# Substitutions in an antibody Fv against a bacterial thiamine-binding protein domain

The target is a bacterial thiamine-binding protein domain-containing protein.

Target sequence: MAMVAVSISPIGTGETSVSHFVAEAERVLARYPALNYRLDPMFTTIEGDLSTIFAAIQEMHEALVAMGAKRLSTVIKIDDRRDVHHSMDEKVAAVLAKLNGEGASEWE

Starting Fv, with heavy (H:) and light (L:) chains each numbered sequentially: VH: QVQLVESGGGVVQPGRSLRLSCAASGFTSDSNLEHWVRQTPDRGLEWVAIINLGSGRTFYADSVKGRFTISRDNYKNTLYLQMNSLRAEDTAVYFCARDSEIGGELIGILYWGQGTLVTVSS VL: DIQMTQSPSTLSASVGDRVTITCRASQSVIRQLAWYQQKPGKAPKLLIYKASNLQTGVPSRFSGSGSGTEFTLTISGLQPDDFVTYYCLQYLGPYTFGQGTKVEIK

Here is the predicted structure of the unmutated complex.
């Protein structure tokens, strides 16, 4: 299972057109039962099978082009950990524990 | 050794409700995806609903959307299917099922229960 | 939704024959396709996952191929226990099964 941060930015559209494109990308993701995701203004974090995530991202591109996007700029960061399954919440919790000094002995 | 055991099937009249249960045991954390799948002799296998245990998200086949609800009690390790407004075409053997993974990649449904028969007739 | 069209619906063959079963998807499922065997009165059994990978404990006479929209299951040297029903499943999007293929003894 993989954790992926993705940002797809349409180029040369107005701000109203941008929110419409973001909604369409989210609607694409909603059709994938095996994926867990969290949308925020800068990135969407997707968790699941990597092959399924790549298919979803490609479909998001096709959907935005079908809506009139002529140019897309996409940034993808992949954390493909095959030995341990980590949720988005578990990764955040681990960082928060370190910031508070908790769990220092658990990292030894 | 993974086991899925369905219960709650039976004969009901159209328009009535029925709740199916699926008790799970022996599972590791292979996958978060659990399903209901139904089967008739003339229509074969039909996927009905899925729950993603990680996100709580649920999905339904169009034929049951709005009438059926999939849910899970994680303390009892039990999957449910609430079937409302039952119709004759809902008559089927209902399986609960669960996905698996190999090398962190999904392989589809691996684990199946034995099935429970639901008959919707006057 | 992604529709799966499975053919043939029924296939007549003899022990020792080589047979193929085809599934076609209405849109690309990449390699997210599985093949199942089902004996009467039993739950389906996974044979092939990701189009071509043989599941543990499945005999090597079963093989799968294809990607995108067209997939085949091949059974080389049919055995008496193979005269049962087979289904494909796509698991890329909302799951959908093919209609099934009953393999019957000639």
């Amino acid at each position: 299972m993989a954790m992926v941060a993705v940002s797809i930015s349409p180029i040369g559209t107005g701000e109203t057109s941008v929110s419409h494109f973001v909604a369409e990308a989210e609607r694409v993701l909603a059709r994938y039962p095996a994926l867990n995701y969290r949308l925020d203004p800068m990135f969407t974090t997707i968790e699941g099978d990597l092959s399924t995530i790549f298919a979803a991202i490609q479909e998001m591109h096709e959907a935005l082009v079908a809506m009139g996007a002529k140019r897309l700029s996409t940034v993808i960061k992949i954390d493909d950990r095959r030995d341990v399954h980590h949720s988005m919440d578990e990764k955040v919790a681990a960082v928060l524990a370190k910031l508070n000094g908790e769990g220092a002995s658990e990292w030894e | 050794q993974v086991q899925l055991v369905e219960s709650g099937g039976g004969v009901v009249q159209p328009g009535r409700s029925l709740r199916l249960s699926c008790a799970a045991s022996g599972f590791t954390s292979d996958s978060n995806l659990e399903h209901w799948v139904r089967q008739t002799p003339d229509r074969g296998l039909e996927w009905v609903a899925i729950i993603n245990l990680g996100s709580g998200r649920t999905f339904y086949a169009d034929s049951v959307k709005g009438r059926f609800t999939i849910s899970r009690d994680n303390y009892k390790n039990t999957l449910y299917l609430q079937m409302n407004s039952l119709r004759a075409e809902d008559t089927a053997v209902y399986f609960c099922a669960r996905d698996s993974e190999i090398g962190g990649e999904l392989i589809g449904i691996l684990y199946w229960g034995q099935g429970t028969l639901v008959t919707v007739s006057s | 939704d992604i529709q799966m069209t499975q053919s043939p619906s029924t296939l007549s063959a003899s022990v020792g024959d080589r047979v193929t079963i085809t599934c076609r998807a209405s849109q690309s499922v990449i390699r997210q396709l599985a093949w199942y065997q089902q004996k009467p009165g039993k739950a389906p059994k996974l044979l092939i996952y990701k189009a071509s990978n043989l599941q543990t404990g499945v005999p090597s006479r079963f093989s799968g191929s294809g990607s995108g929209t067209e997939f085949t299951l091949t059974i080389s040297g049919l055995q008496p226990d193979d005269f049962v029903t087979y289904y494909c499943l796509q698991y890329l999007g909302p799951y959908t099964f093919g209609q099934g293929t009953k393999v019957e003894i000639k």

All structures and effects on binding described here come from calculation, not from measurement.

## Step 1: L:Leu92Phe

L:Leu92Phe, in CDR-L3, gives a predicted loss against the starting design. The leucine rests against target Tyr32 and Thr52, spanning a loop and a helix. Phenylalanine is also hydrophobic, but larger and more rigid. The variant cannot be placed reliably on the target, so there are no new contacts to explain the loss. The starting design remains the running best.

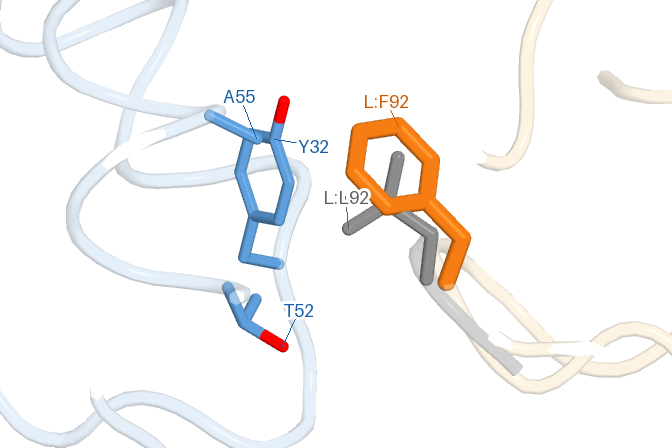
L:Leu92Phe beside target Tyr32, Thr52 and Ala55, with the old side chain in gray, the new one in orange and target residues in blue. Throughout, dashed lines are the polar contacts of just the one model drawn; the text goes by what most predictions agree on, which may be fewer bonds.

## Step 2: L:Gln32Glu

The calculation disfavors L:Gln32Glu in CDR-L1. The glutamine forms a hydrogen bond with target Asp49. Glutamate has nearly the same shape but would bring a negative charge next to that aspartate. Repulsion is a plausible cause, although the variant yields no dependable model in which to check it. The substitution is dropped.

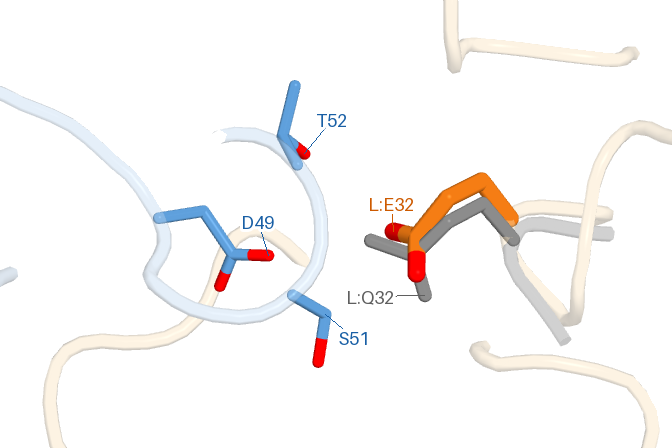
L:Gln32Glu with target Asp49, Ser51 and Thr52.

## Step 3: L:Gln32Met

With L:Gln32Met at the same position, the Fv is expected to be a stronger binder. The hydrogen bond to target Asp49 gives way to glancing contacts with target Asp49, Ser51 and Thr52. Nearby, L:Ile30 moves its packing from target Ala55 to Ser51, while H:Phe59 gains contact with target Tyr32.

Methionine is flexible and uncharged, so it may let the surrounding residues settle without the repulsion expected of glutamate. Its own light contacts hardly explain the gain. This variant becomes the running best.

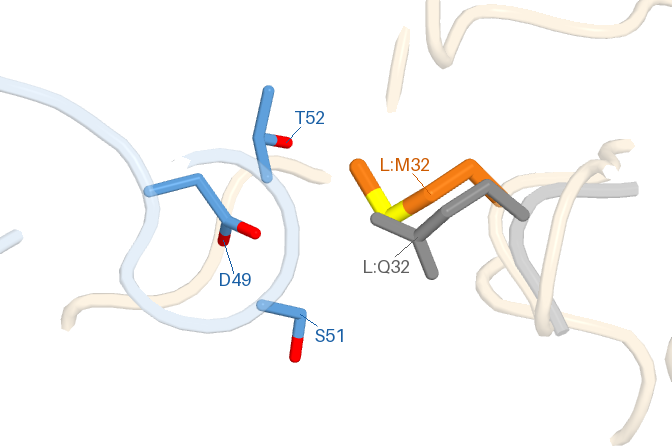
L:Gln32Met with target Asp49, Ser51 and Thr52.

## Step 4: H:Gly103Phe

H:Gly103Phe, in CDR-H3, ranks about level with the running best. Either residue only grazes target Arg82, so the added ring finds little to lie against. Elsewhere, H:Arg57 exchanges its hydrogen bonds to the backbone of target Ala30 and Leu35 for one to target Tyr37, and H:Phe59 loses target Tyr32. The glycine stays.

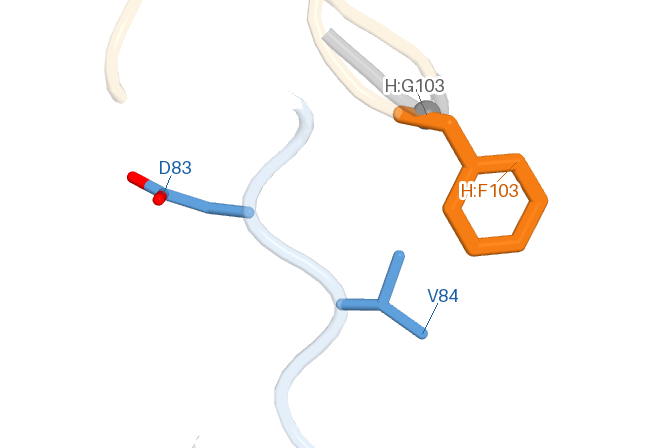
H:Gly103Phe near target Asp83 and Val84.

## Step 5: H:Leu33Phe

H:Leu33Phe, in CDR-H1, brings a large predicted loss. The leucine sits against Ala34 in a target loop, whereas the phenylalanine variant has no trustworthy bound arrangement. A contact with a residue as small as alanine lies close to the target backbone, which may leave too little room for a rigid ring. Leucine is retained.

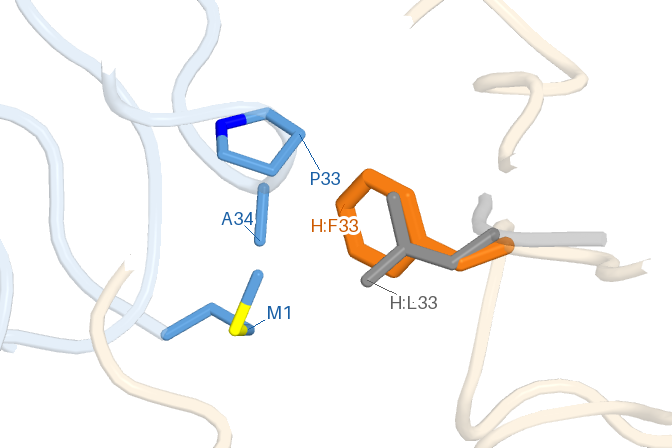
H:Leu33Phe with target Met1, Pro33 and Ala34.

## Step 6: L:Lys50Ala and L:Gly93Ile

Made together, L:Lys50Ala in CDR-L2 and L:Gly93Ile in CDR-L3 rank far lower than the running best. Before the change, L:Lys50 forms a salt bridge with target Asp49, and L:Gly93 brushes target Arg31 and Pro33. Afterward, the position of the Fv is uncertain.

Alanine removes a complementary charge, and isoleucine puts a branched side chain where there was none. Either could be costly, and this step cannot separate them. Neither is kept.

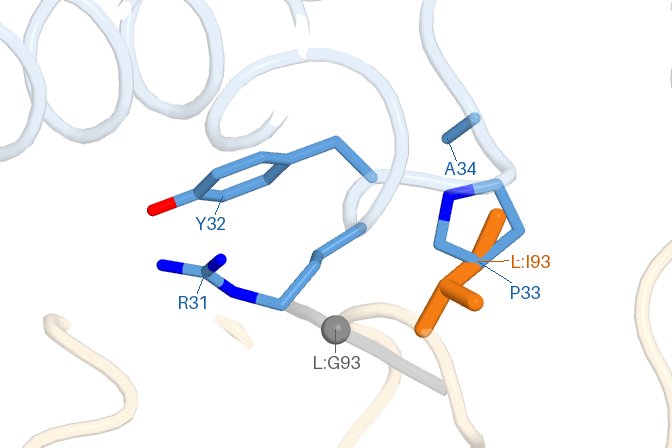
L:Gly93Ile, with the variant laid onto the earlier design's pose, beside target Arg31, Tyr32, Pro33 and Ala34.

## Step 7: H:Glu101Trp

H:Glu101Trp, in CDR-H3, is favored by the calculation. The glutamate packs only against target Met1. Tryptophan keeps that contact and extends across target Gly48, Asp49 and His85, although H:Phe59 loses its contact with target Tyr32.

The broad indole ring probably covers surface that glutamate leaves open, and removing a negative charge near target Asp49 may also help. Unlike the ring tried at H:103, this one has a surface within reach. H:Trp101 joins L:Met32 in the running best.

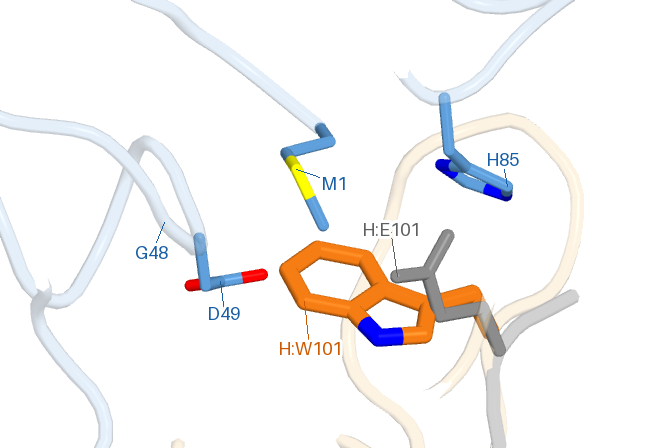
H:Glu101Trp with target Met1, Gly48, Asp49 and His85.

## Step 8: H:Gly54Ser and H:Ser55Thr

The CDR-H2 pair H:Gly54Ser and H:Ser55Thr leaves predicted binding about the same. Position H:54 stays in marginal contact with target Asn36, a strand residue, while the threonine at H:55 packs against it more fully than serine does. H:Asn32 and H:Asn52 also gain hydrogen bonds to that asparagine. New polar contacts often just replace bonds to water, which may be why they add so little. The pair is set aside.

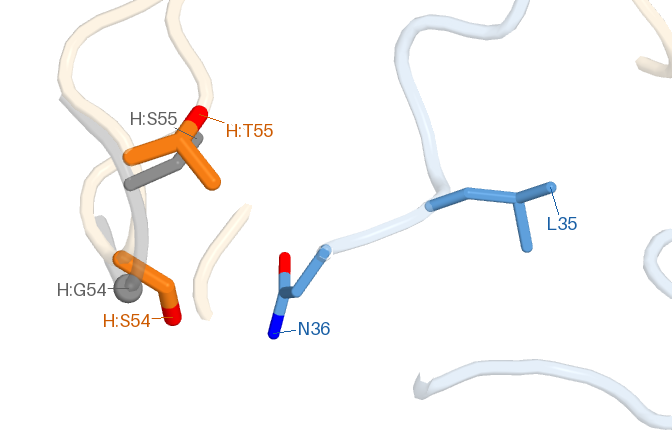
H:Gly54Ser and H:Ser55Thr beside target Leu35 and Asn36.

## Step 9: H:Gly54Ser

On its own, H:Gly54Ser is neither favored nor disfavored. Where glycine merely skims target Asn36, serine forms a hydrogen bond with it, as does H:Asn52. A hydrogen bond appearing in a model is therefore not enough to signal a gain. The running best is unchanged.

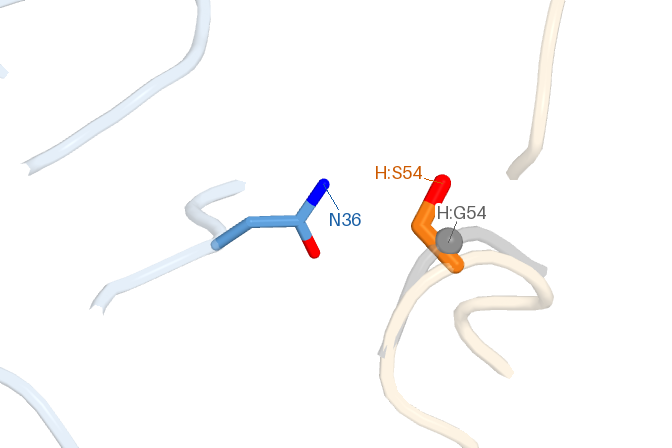
H:Gly54Ser beside target Asn36.

## Step 10: H:Asp30Ile

H:Asp30Ile, in CDR-H1, produces no clear predicted change. Both side chains make only faint contact with target His85, and the hydrogen bond from H:Asn52 to target Asn36 appears again. Tolerance of both a charged and a hydrophobic residue suggests that H:30 lies at the rim of the interface. The aspartate remains.

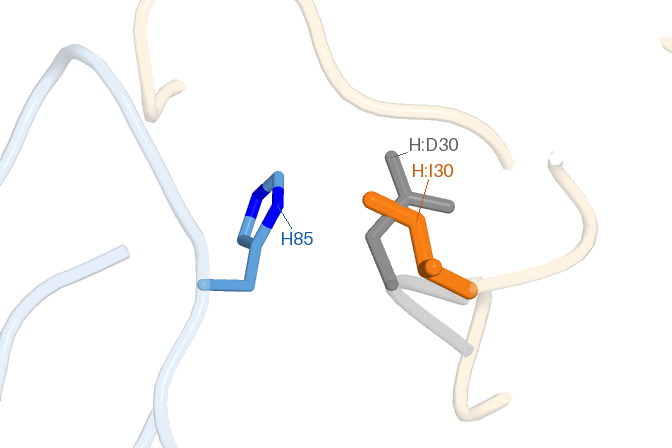
H:Asp30Ile near target His85.

## Step 11: H:Arg57Met

With H:Arg57Met in CDR-H2, the Fv is expected to bind about as well as before. In the running best, the arginine lies against target Tyr37. Methionine preserves this packing and also reaches target Ala30, while H:Asn52 bonds to target Asn36. The positive charge appears dispensable, but replacing it offers no predicted advantage, so arginine stays.

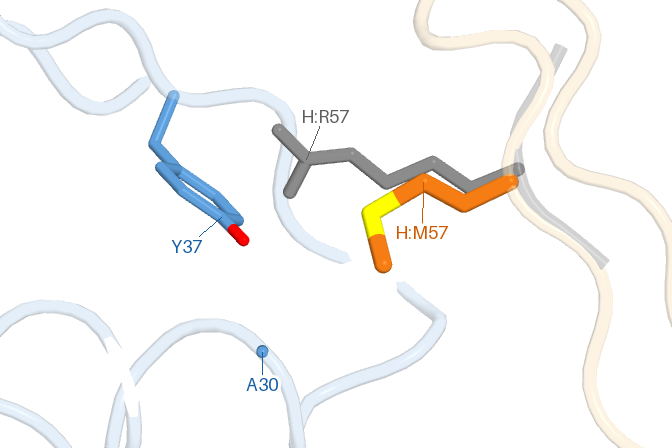
H:Arg57Met with target Ala30 and Tyr37, the earlier binder laid onto the new pose.

## Step 12: L:Lys50Arg

L:Lys50Arg, in CDR-L2, ranks alongside the running best. Arginine maintains the salt bridge to target Asp49 and adds a hydrogen bond to target Ser51, and H:Ser55 gains one to target Asn36. The charge shared by lysine and arginine seems to matter more than these additions. Lysine is kept.

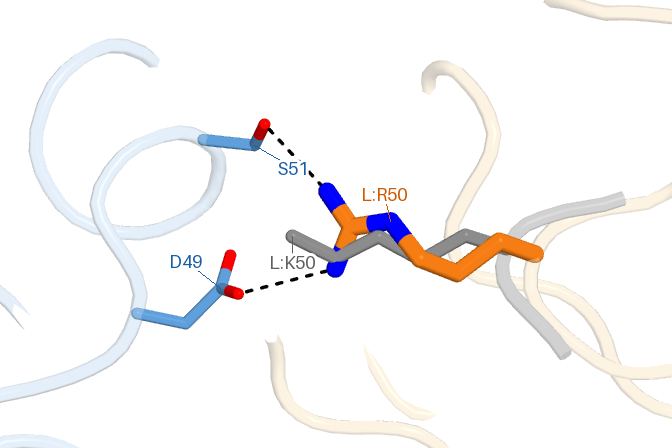
L:Lys50Arg with target Asp49 and Ser51.

## Step 13: H:Asn32Tyr and H:Leu106Asn

Combining H:Asn32Tyr in CDR-H1 with H:Leu106Asn in CDR-H3 is roughly neutral in the calculation. H:Asn32 has no consistent partner on the target, whereas tyrosine packs against target Met1 and forms a hydrogen bond with the backbone of target Ala34. H:Asn52 again bonds to target Asn36.

At H:106, asparagine retains both the packing against target Asp49 and the hydrogen bond to it, which comes from the binder's backbone and so needs no particular side chain. The substitutions may each be neutral, or they may cancel. Neither is carried forward.

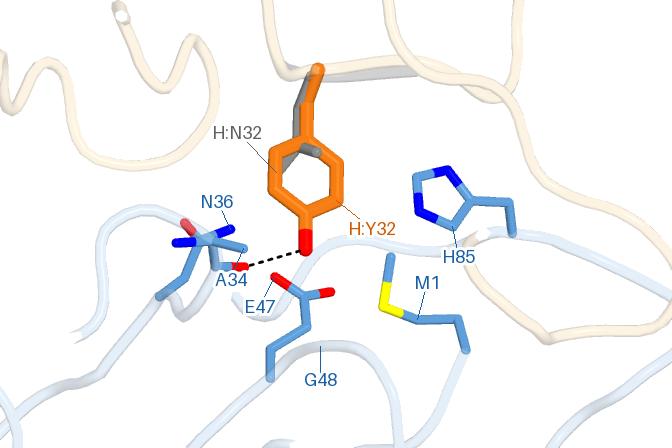
H:Asn32Tyr among target Met1, Ala34, Asn36, Glu47, Gly48 and His85.

## Step 14: H:Arg57Thr

H:Arg57Thr, in CDR-H2, gives neither a predicted gain nor a loss. The short threonine gives up the packing against target Tyr37 and finds no lasting replacement. The Fv shifts on the target, and H:Asn52 forms its hydrogen bond to target Asn36. Together with the methionine result, this suggests that the interface depends little on the side chain at H:57. The running best keeps arginine.

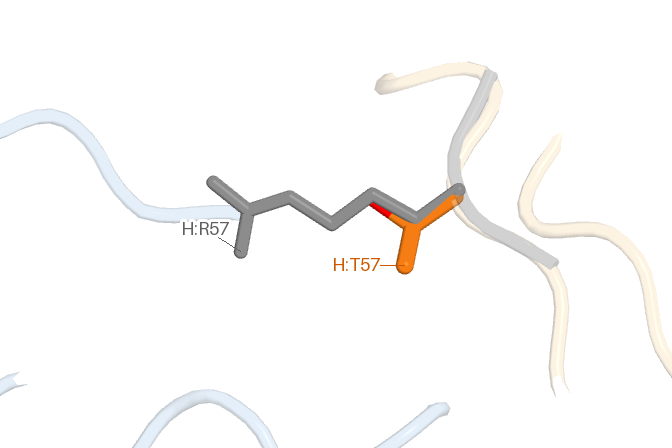
H:Arg57Thr, with the earlier binder laid onto the new pose and no target residue close enough to be drawn.

## Step 15: L:Lys50Ser

L:Lys50Ser is expected to make the Fv a weaker binder. The CDR-L2 salt bridge to target Asp49 disappears, and serine makes no stable contact in its place. H:Glu105 also loses its salt bridge to target Arg82, and L:Ile30 leaves target Ser51. New contacts, from H:Ser55 to target Asn36 and from L:Met32 to target Thr52, apparently fail to compensate.

Since arginine is tolerated here and serine is disfavored, a long, positively charged side chain is probably what L:50 needs. Lysine stays.

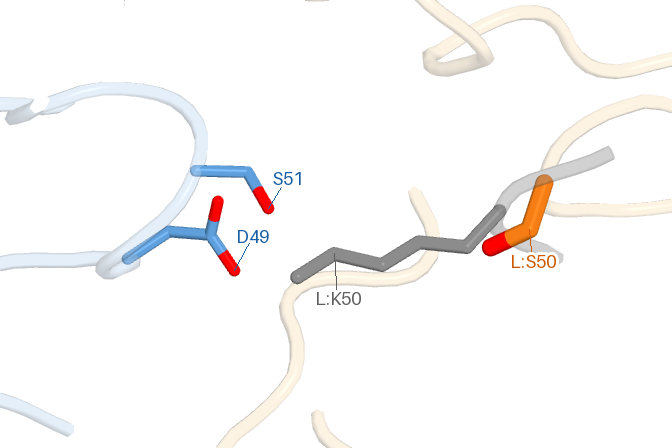
L:Lys50Ser with target Asp49 and Ser51.

## Step 16: H:Asp30Tyr

The ranking hardly moves with H:Asp30Tyr in CDR-H1. Aspartate only grazes target His85, while tyrosine reaches out to pack against target Glu90. Meanwhile, H:Phe59 loses contact with target Arg31. As with isoleucine, very different chemistry makes little difference at this position, and the substitution is not adopted.

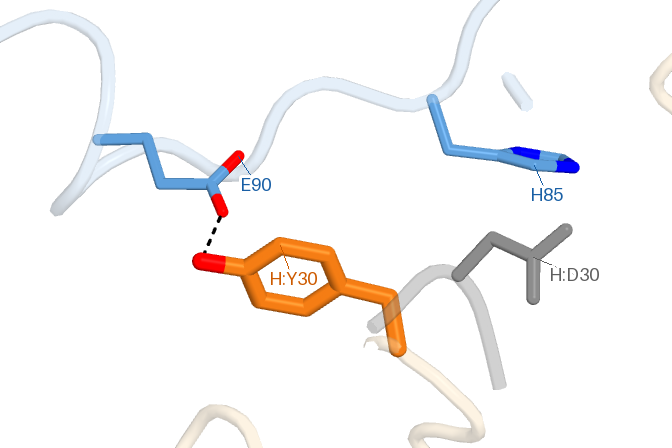
H:Asp30Tyr near target His85 and Glu90.

## Step 17: L:Leu92Phe and L:Pro94Ile

L:Leu92Phe and L:Pro94Ile, both in CDR-L3, together give a predicted gain. Phenylalanine keeps the leucine's contacts with target Tyr32 and Thr52 and extends along the helix to target Ala55. Isoleucine takes over the proline's packing against target Pro33. Elsewhere, H:Phe59 loses target Ala30 and Arg31.

The same phenylalanine is disfavored in step 1. Removing the proline may loosen the loop enough to seat the ring, but the Fv now also carries L:Met32 and H:Trp101, and L:Pro94Ile has not been tried alone. The gain belongs to the pair in this background, and both enter the running best.

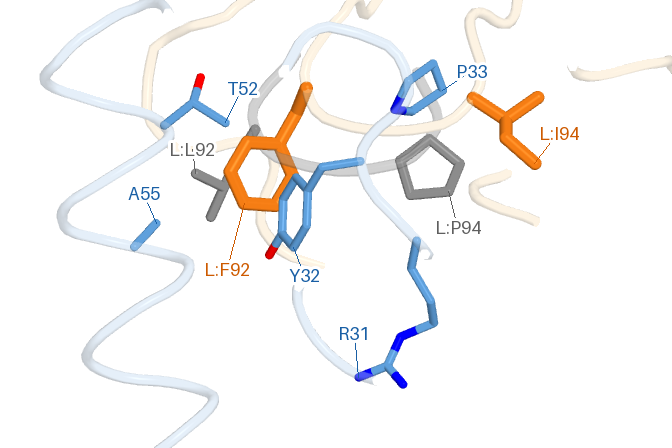
L:Leu92Phe and L:Pro94Ile with target Arg31, Tyr32, Pro33, Thr52 and Ala55.

## Step 18: H:Leu33Val and H:Glu105Ile

The variant with H:Leu33Val in CDR-H1 and H:Glu105Ile in CDR-H3 ranks lower than the running best. Where leucine packs against target Ala34, the shorter valine only brushes target Pro33 and Ala34. Isoleucine trades the glutamate's salt bridge to target Arg82 for slight contacts with target Met1, Asp49 and Arg82. H:Phe59 regains target Ala30.

Looser packing, the missing charge pair or both could account for the predicted loss. Neither substitution is kept.

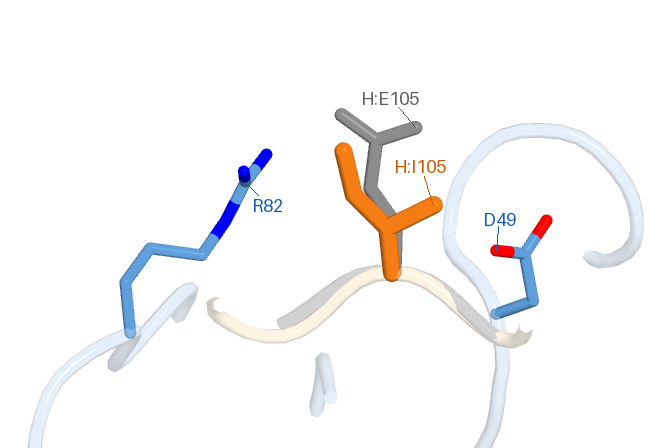
H:Glu105Ile with target Asp49 and Arg82.

## The design with L:Gln32Met, H:Glu101Trp, L:Leu92Phe and L:Pro94Ile

The best design overall comes from step 17 and is expected to be a much stronger binder than the starting Fv. Its interface is modelled with confidence.

Final sequences: VH: QVQLVESGGGVVQPGRSLRLSCAASGFTSDSNLEHWVRQTPDRGLEWVAIINLGSGRTFYADSVKGRFTISRDNYKNTLYLQMNSLRAEDTAVYFCARDSWIGGELIGILYWGQGTLVTVSS VL: DIQMTQSPSTLSASVGDRVTITCRASQSVIRMLAWYQQKPGKAPKLLIYKASNLQTGVPSRFSGSGSGTEFTLTISGLQPDDFVTYYCLQYFGIYTFGQGTKVEIK

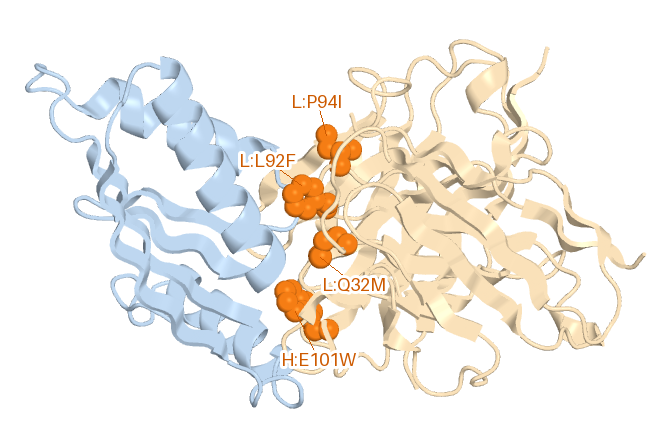
The whole final complex, with the target in pale blue, the binder in pale orange and side chains that differ from the start as orange spheres.

## What this target wants from a binder

Around target Asp49, the predictions favor a positive charge accompanied by uncharged packing. Lysine or arginine at L:50 supplies the salt bridge, methionine at L:32 lies alongside, and tryptophan at H:101 covers target Met1, Gly48 and Asp49. CDR-H3 adds backbone hydrogen bonds from H:Gly103, H:Gly104 and H:Leu106 to target Arg82, Met1 and Asp49, respectively. H:Glu105 pairs with target Arg82 and seems worth keeping, though its contribution is never isolated.

On the target loop from Tyr32 to Ala34, the predictions favor hydrophobic side chains of suitable size. Leucine at H:33 meets target Ala34, while H:Ile50, H:Phe59 and L:Ile94 surround target Pro33, whose backbone bonds to H:Asn52. Phenylalanine at L:92 links this loop to target Thr52 and Ala55, but is favored only as tested with L:Ile94 in the later background.

The calculations argue against a negative charge at L:32, a short neutral residue at L:50 and a bulky ring at H:33. They are largely indifferent to the substitutions tried at H:30, H:54, H:55, H:57 and H:103, and they show no clear reward for extra hydrogen bonds to target Asn36.